How can a small protein grip a site that mixes greasy side chains, charges of both signs and a strand edge with backbone groups free to hydrogen-bond? That is the problem posed by this bacterial thioesterase domain-containing protein. All structures and binding effects described here are computed, not measured.

Target sequence: MTFSELPLLATAAELQHLVSHEAAFTRAYGFVVVRAAPGLCELEVPHLPHFERPGGIASGQVLMNAADVAMWLAIKTVRGLDDPSVTGHMQTQFLRSVRCEAFRCEARLISLARRTAYGEARCLDLRGGLLAHHTLTFVMPAPIES

Starting minibinder, 67 residues: DDDDIRAARFAFMDRAFFPLDRLMDSKDDETPVVSRRFDDDDDRVHFEATMVKDENGFSVTMDQDFN

The two are predicted to dock like this:
Amino acid sequence: MTFSELPLLATAAELQHLVSHEAAFTRAYGFVVVRAAPGLCELEVPHLPHFERPGGIASGQVLMNAADVAMWLAIKTVRGLDDPSVTGHMQTQFLRSVRCEAFRCEARLISLARRTAYGEARCLDLRGGLLAHHTLTFVMPAPIES
Amino acid sequence: DDDDIRAARFAFMDRAFFPLDRLMDSKDDETPVVSRRFDDDDDRVHFEATMVKDENGFSVTMDQDFN
Repeated sequence: MTFSELPLLATAAELQHLVSHEAAFTRAYGFVVVRAAPGLCELEVPHLPHFERPGGIASGQVLMNAADVAMWLAIKTVRGLDDPSVTGHMQTQFLRSVRCEAFRCEARLISLARRTAYGEARCLDLRGGLLAHHTLTFVMPAPIES
Repeated sequence: DDDDIRAARFAFMDRAFFPLDRLMDSKDDETPVVSRRFDDDDDRVHFEATMVKDENGFSVTMDQDFN
């Protein structure tokens, strides 16, 4: 499936506003949206002493949350900012630690169905080395009748 | 909303897998799988996570179900 032919329904600036102002819990991570394209979102994750292991090593939970948020935003690039889908499944393989520096997380949609979205994310050090690989499935929540 | 679910998931993962960093550094093969389950305070979301450690490293699988 080729997403590059779809219109971009949420810009990097709009996604940044969401994670910095509207996502009260998530903004503590200081994520910076460095790139958005149809079905793709790349974050920079700052060096965060508060969330790090001794020695300045980014915790696994930070990498997992970066991947989750990056995919969440990547879906909005093709479904719009008000897309209500939420994580149903995530698998993470940790490969290498990152110490005392920022890292990047790139999420990329692979498949988009009516009620599900599937994709992958890569956490990379600033030299392009792979820190972790993730697969994620997002699902539309059950309809809320009001 | 989505951010509230993300906050609940973070609290779950932190509580269930707080020693995650130590498991990543461990060379002990006797505990290759750890599973944890949790319902949020409002019983709206069920979380399940499984950690697996092997020769190739460390992996985590996380599932969320909604009522």

The binder lays its helix across the site and pairs its third strand with a target strand. Each candidate is built on the template, the best design so far, and its changes carry forward only if it becomes the new template. Target residues are always identified as such; all others are the binder's.

What does R6A/F10A/D25A do to the helix? Arg6 lies against target Phe25 and Trp72 and pairs with target Asp68, Phe10 touches target Phe25 and Tyr29, and Asp25 pairs with target Arg53.

Predicted binding is weaker, and no reliable pose emerges. Alanine can replace neither salt bridges nor aromatic packing, which probably explains the loss, though the changes cannot be judged separately.

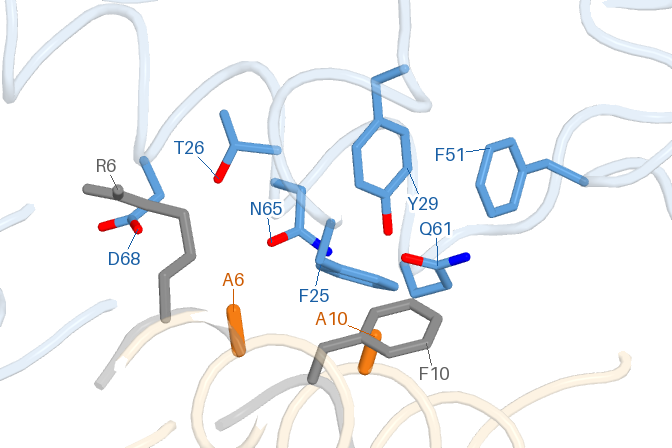
F10A and R6A near target Phe25, Tyr29 and Asp68, with old side chains gray, new ones orange and target residues blue. The close-ups each come from a single predicted structure, whose polar contacts are dashed; the discussion ignores those that don't recur across predictions.

How does M13Q/S59T fare, given that Met13 in the helix touches target Met64 and Ser59 in the third strand touches target Gln93?

The pair is expected to reduce affinity. The binder's placement is uncertain, but a polar amide may be a poor partner for the target's methionine.

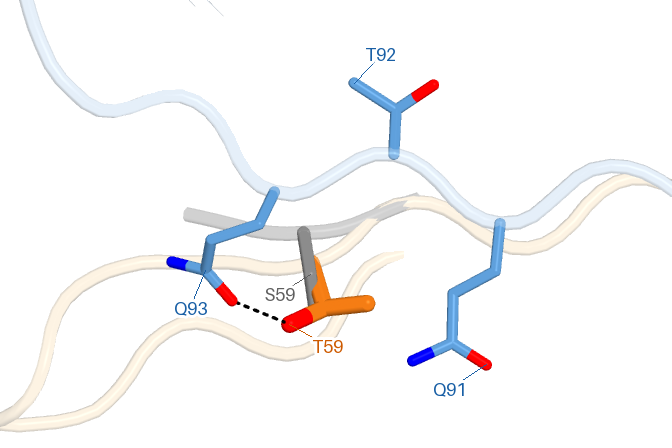
S59T beside target Gln91, Thr92 and Gln93.

What about R6V/D14N, which replaces the arginine at target Phe25, Trp72 and Asp68, and a helix aspartate that grazes target Gln61?

This candidate is less likely to bind, by the model, and has no dependable pose. Short, uncharged valine cannot form the salt bridge and suits helices poorly, so it is the likelier cause.

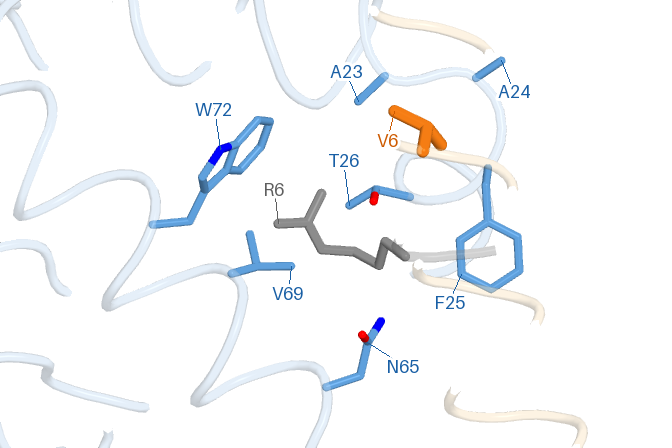
R6V, overlaid on the template's pose, near target Phe25, Val69 and Trp72.

Phe10 meets target Phe25 and Tyr29, loop residue Gly57 brushes target Gln93 and Phe94, and Ser59 touches target Gln93. What follows from F10L/G57D/S59I?

Predicted binding is much weaker, with no trustworthy pose. Loss of the aromatic ring may matter, as may loss of glycine's flexibility just before the pairing strand.

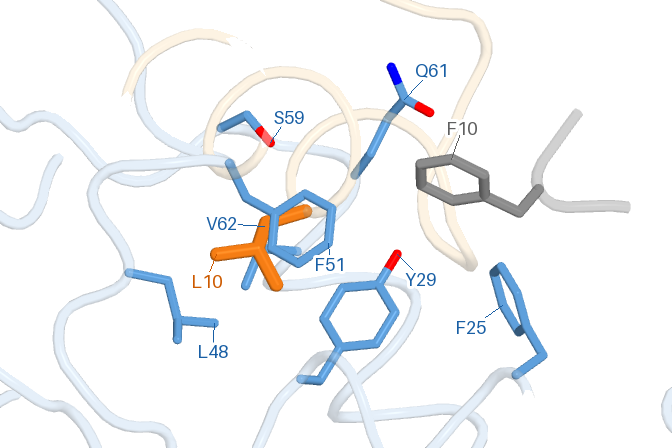
F10L, overlaid on the template's pose, near target Phe25, Tyr29 and Gln61.

What is the effect of A7E/L20A/F66A? In the helix, Ala7 rests on target Phe25 and Leu20 on target Gly60, while Phe66 in the third strand covers target Val86.

The set is predicted to be deleterious, and the pose is unresolved. Trimming two hydrophobic side chains and placing a charge beside a ring could each contribute.

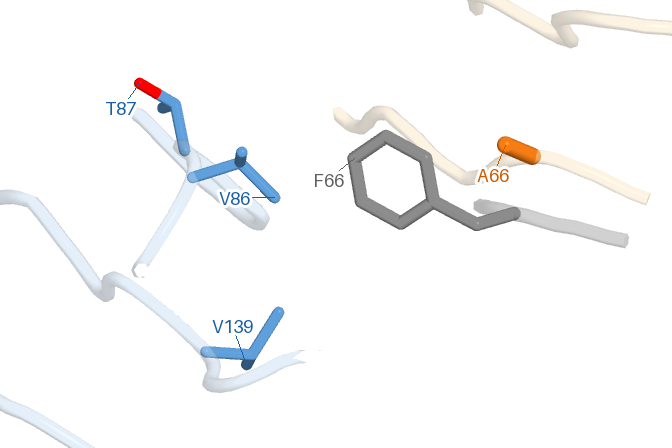
F66A beside target Val86, Thr87 and Val139.

Does D3E/R6A/M62L help or hurt? Helix residue Asp3 hydrogen-bonds to the backbone of target Ala24 and Phe25, Arg6 pairs with target Asp68, and strand residue Met62 lies alongside target Met90.

It is predicted to diminish binding. No clear pose is available, but removal of Arg6, shared with two earlier candidates, is a reasonable suspect.

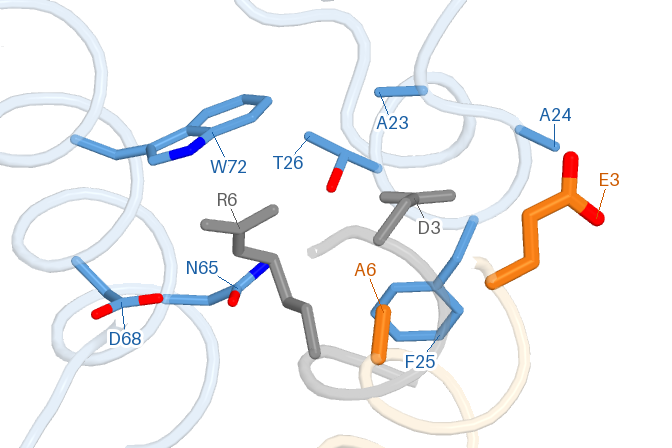
D3E and R6A, overlaid on the template's pose, near target Ala24, Phe25, Asp68 and Trp72.

Asp21 in the helix forms a salt bridge with target Arg53, and Asp63 in the third strand hydrogen-bonds to target His89. How does D21N/D63P compare?

It is far less likely to bind, by the model, and cannot be placed reliably. Asparagine lacks the charge, and proline, having no backbone NH, probably distorts the pairing strand.

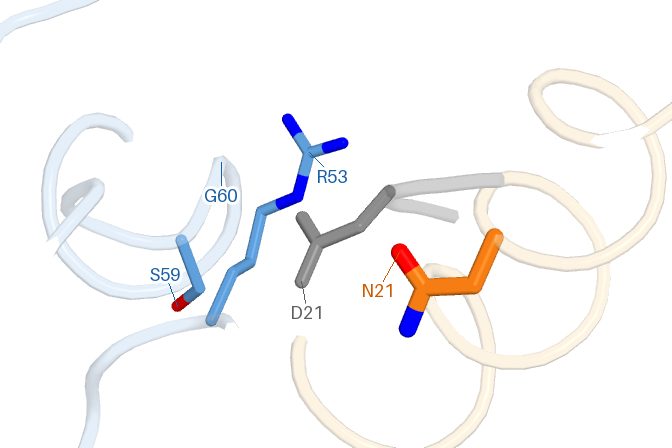
D21N, overlaid on the template's pose, near target Arg53, Ser59 and Gly60.

What happens with D43Y/F58L? Asp43 in the second strand has no lasting target contact, while Phe58 in the third bonds through its backbone to target Gln93 and Phe94 and leans on the latter.

Predicted binding is stronger, and this becomes the template. Leu58 keeps those contacts, Tyr43 finds no steady partner, and some contacts elsewhere disappear, including Asp25's salt bridge. The contacts do not explain the gain.

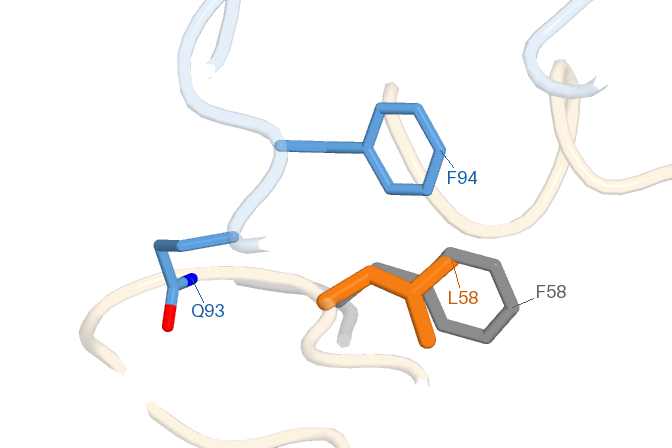
F58L beside target Gln93 and Phe94.

Along the helix, Arg9 pairs with target Asp68, Phe10 now touches target Phe25 and Gln61, and Asp14 grazes that glutamine. What does R9S/F10Y/D14S bring?

These changes are expected to reduce affinity. Tyr10 hydrogen-bonds to target Asp68 and Ser14 to target Gln61, but Ser9 has no stable contact and Asp3 loses its bonds to the target backbone. The new bonds may not repay the loss of Arg9's salt bridge.

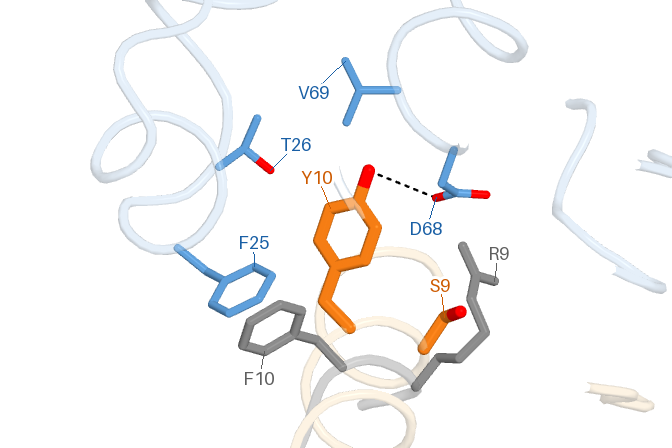
F10Y and R9S near target Phe25 and Asp68, with the template overlaid on the new pose.

How does R36E/D40N/Q64I perform? Arg36 and Asp40 in the first strand make no steady target contact; Gln64 in the third touches target Thr87, hydrogen-bonds to its backbone and pairs with target Gly88.

It is predicted to boost binding greatly and becomes the template. Ile64 keeps the backbone pairing and fits against target Thr87 and Gly88, while Ile5 reaches target Val86 and Arg9 bonds to target Asn65. A branched, strand-favoring hydrophobe plausibly suits the surface left open by glycine, although Q64I is not tested alone.

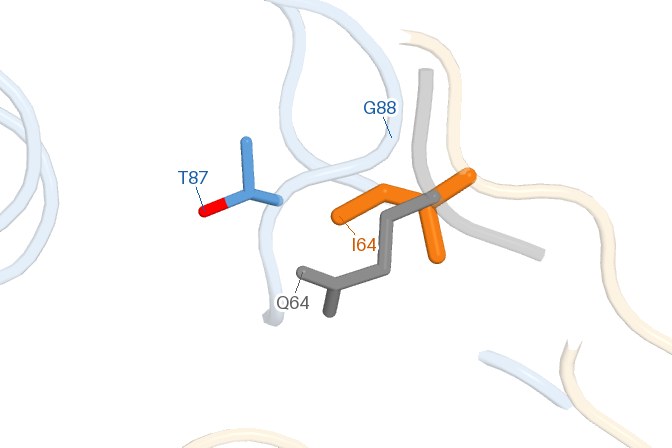
Q64I beside target Thr87 and Gly88.

In this template, helix residue Met24 touches target Arg53, and Arg44 in the second strand touches target Ile144. What comes of M24R/R44M?

Predicted binding is far weaker. Met44 retains its contact, but Arg24 puts a positive charge beside target Arg53, and Arg6 loses its salt bridge. Repulsion is a likely contributor.

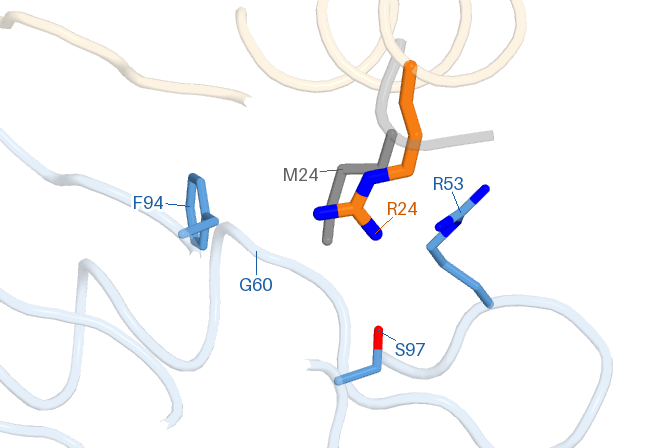
M24R near target Arg53 and Phe94.

What does V60A/M62L do to the third strand? Val60 touches target Met64 and pairs with the backbone of target Thr92; Met62 both touches and pairs with target Met90.

The combination is expected to enhance affinity and is the new template. Backbone pairing survives, Ala60 touches target Met64 and Phe94, Leu62 stays on target Met90, and Met13 reaches target Asn65. The smaller alanine may allow a closer fit, though either change could be responsible. Leu62's earlier poor showing probably reflects its companions.

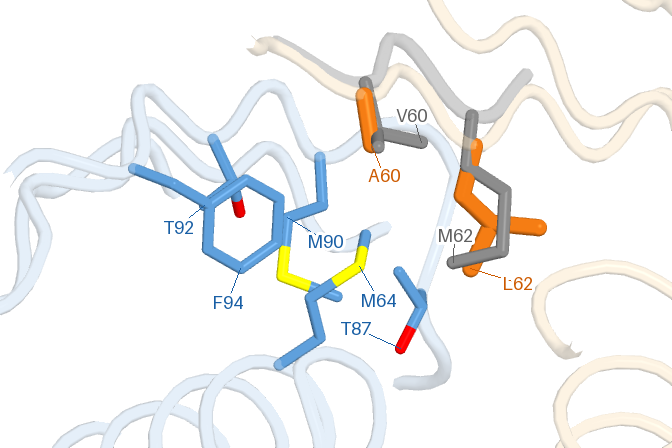
V60A and M62L near target Met64, Met90, Thr92 and Phe94.

Asp2, at the start of the helix, touches target Pro84, and Asp14 now hydrogen-bonds to target Gln61. Where does D2M/D14A lead?

The pair is predicted to be deleterious. Met2 reaches target Val86 and Pro141, but Ile5 loses its hold on that valine, and Ala14 only grazes target Gln61. The candidate may simply trade one hydrophobic contact for another while giving up a hydrogen bond.

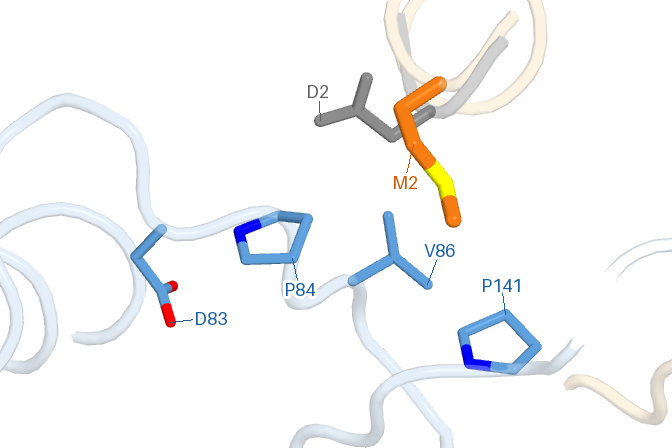
D2M near target Pro84, Val86 and Pro141.

What about D29L/R44K, where loop residue Asp29 has no regular target partner and Arg44 now only brushes target Ile144?

By the model, this candidate is much less likely to bind. Neither new residue holds a target contact, Arg6 and Phe10 lose some packing, and Asp3 approaches the like-charged target Glu22. Contacts at the changed positions do not account for so large an effect.

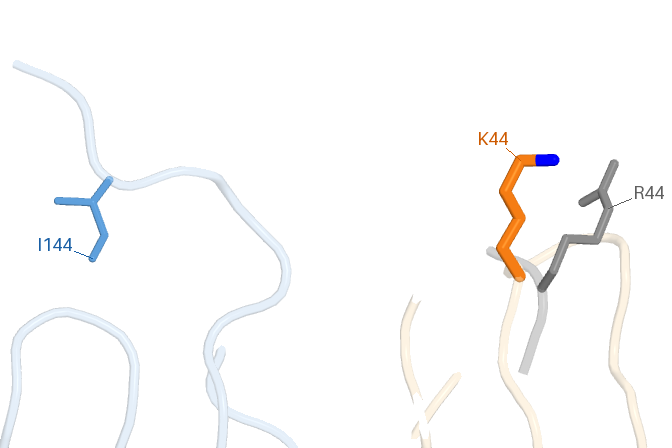
R44K near target Ile144.

Neither Phe18 in the helix nor Pro32 in a loop steadily touches the target. How does F18E/P32V turn out?

It is predicted to be neutral, so the template stays. The new residues also lack lasting contacts, which may be why they are tolerated.

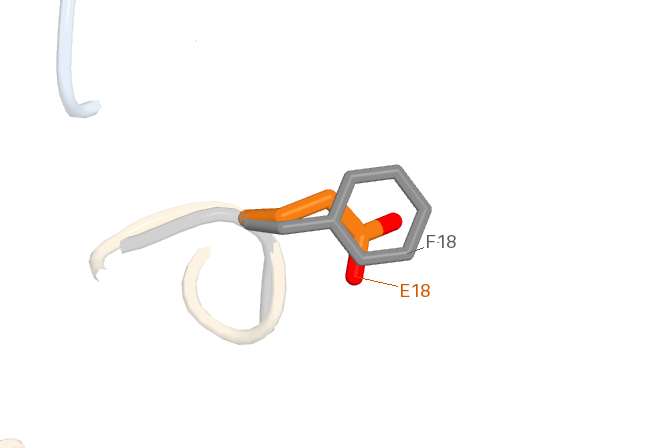
F18E, with no target residue close enough to draw.

What results from R6A/Y43D/N67Q? By now Arg6 engages target Phe25, Asp68, Trp72, Val86 and Thr87, and Tyr43 lies along target Pro141, Ala142 and Pro143. Terminal Asn67 bonds to the backbone of target Ala142 and touches target Ile144.

The set is expected to reduce affinity sharply. The pose shifts, Ala6 keeps only target Phe25, and Asp43 and Gln67 disengage. Loosening the helix and releasing the target's loop together probably explains the drop.

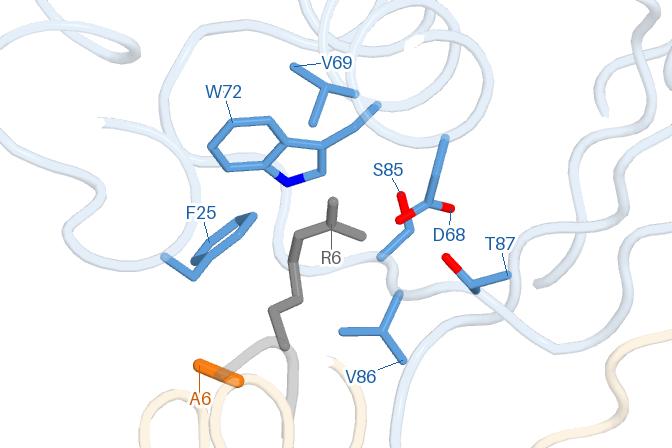
R6A near target Phe25, Asp68, Trp72, Val86 and Thr87.

Tyr43 lies on that same target loop, Arg44 skims target Ile144, and Leu58 sits against target Phe94. What is the verdict on Y43H/R44W/L58D?

Predicted binding is much weaker. His43 and Trp44 make no steady contact, and Leu20 loses its packing. Asp58 keeps the backbone bonds but sets a charge against target Phe94, which may be costly alongside the loss of the tyrosine.

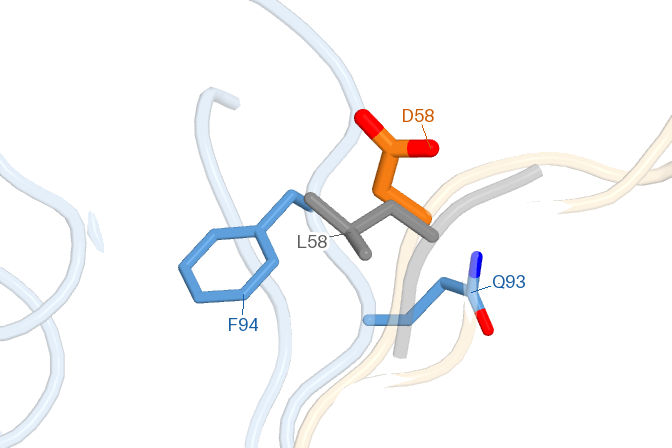
L58D beside target Gln93 and Phe94.

How does A7L/I64F fare, with Ala7 resting on target Phe25 and Ile64 on target Thr87 and Gly88?

It is predicted to diminish binding markedly. Both larger residues keep their partners, while Phe10 loses target Val69. Extra bulk may disturb a close fit, but the contacts explain little here.

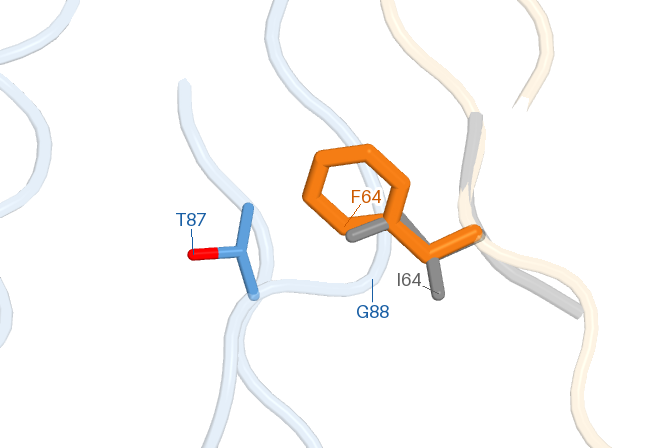
I64F beside target Thr87 and Gly88.

The best design overall is the template formed by V60A/M62L. It carries R36E/D40N/D43Y/F58L/V60A/M62L/Q64I, has a confidently modelled interface, and is predicted to bind far more strongly than the starting design.

Final sequence: DDDDIRAARFAFMDRAFFPLDRLMDSKDDETPVVSERFDNDDYRVHFEATMVKDENGLSATLDIDFN

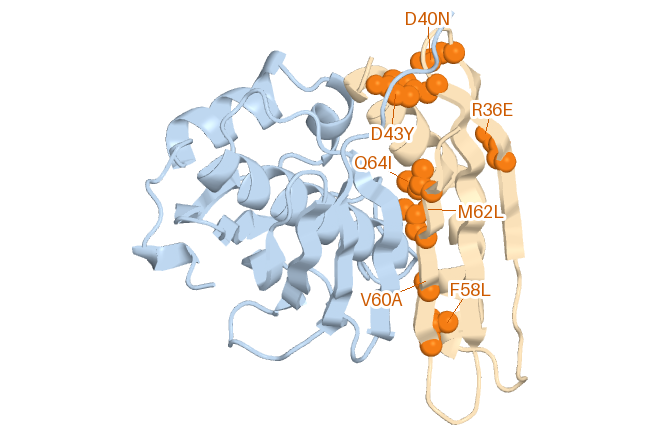
The final complex, with the target pale blue, the binder pale orange and side chains that differ from the start as orange spheres.

Because the changes come in groups, preferences at single positions remain inferences. On the helix, the predictions favor arginines at 6 and 9 facing target Asp68, a small residue at 7 and phenylalanine at 10 against target Phe25, and hydrophobic side chains at 13, 20 and 24 over target Met64 and Phe94. They also favor keeping Asp14 by target Gln61 and aspartates at 21 and 25 by target Arg53.

On the third strand, they favor intact backbone pairing with small or medium aliphatic side chains, namely Leu58, Ala60, Leu62 and Ile64, followed by Phe66 over target Val86. Tyr43 and Asn67 hold the target loop from Pro141 to Ile144, and Arg44 appears worth keeping despite its scant contact. The predictions argue against shortening Arg6, placing a positive charge near target Arg53 or an acid against target Phe94, putting proline in the pairing strand, and adding bulk at 7 and 64 together.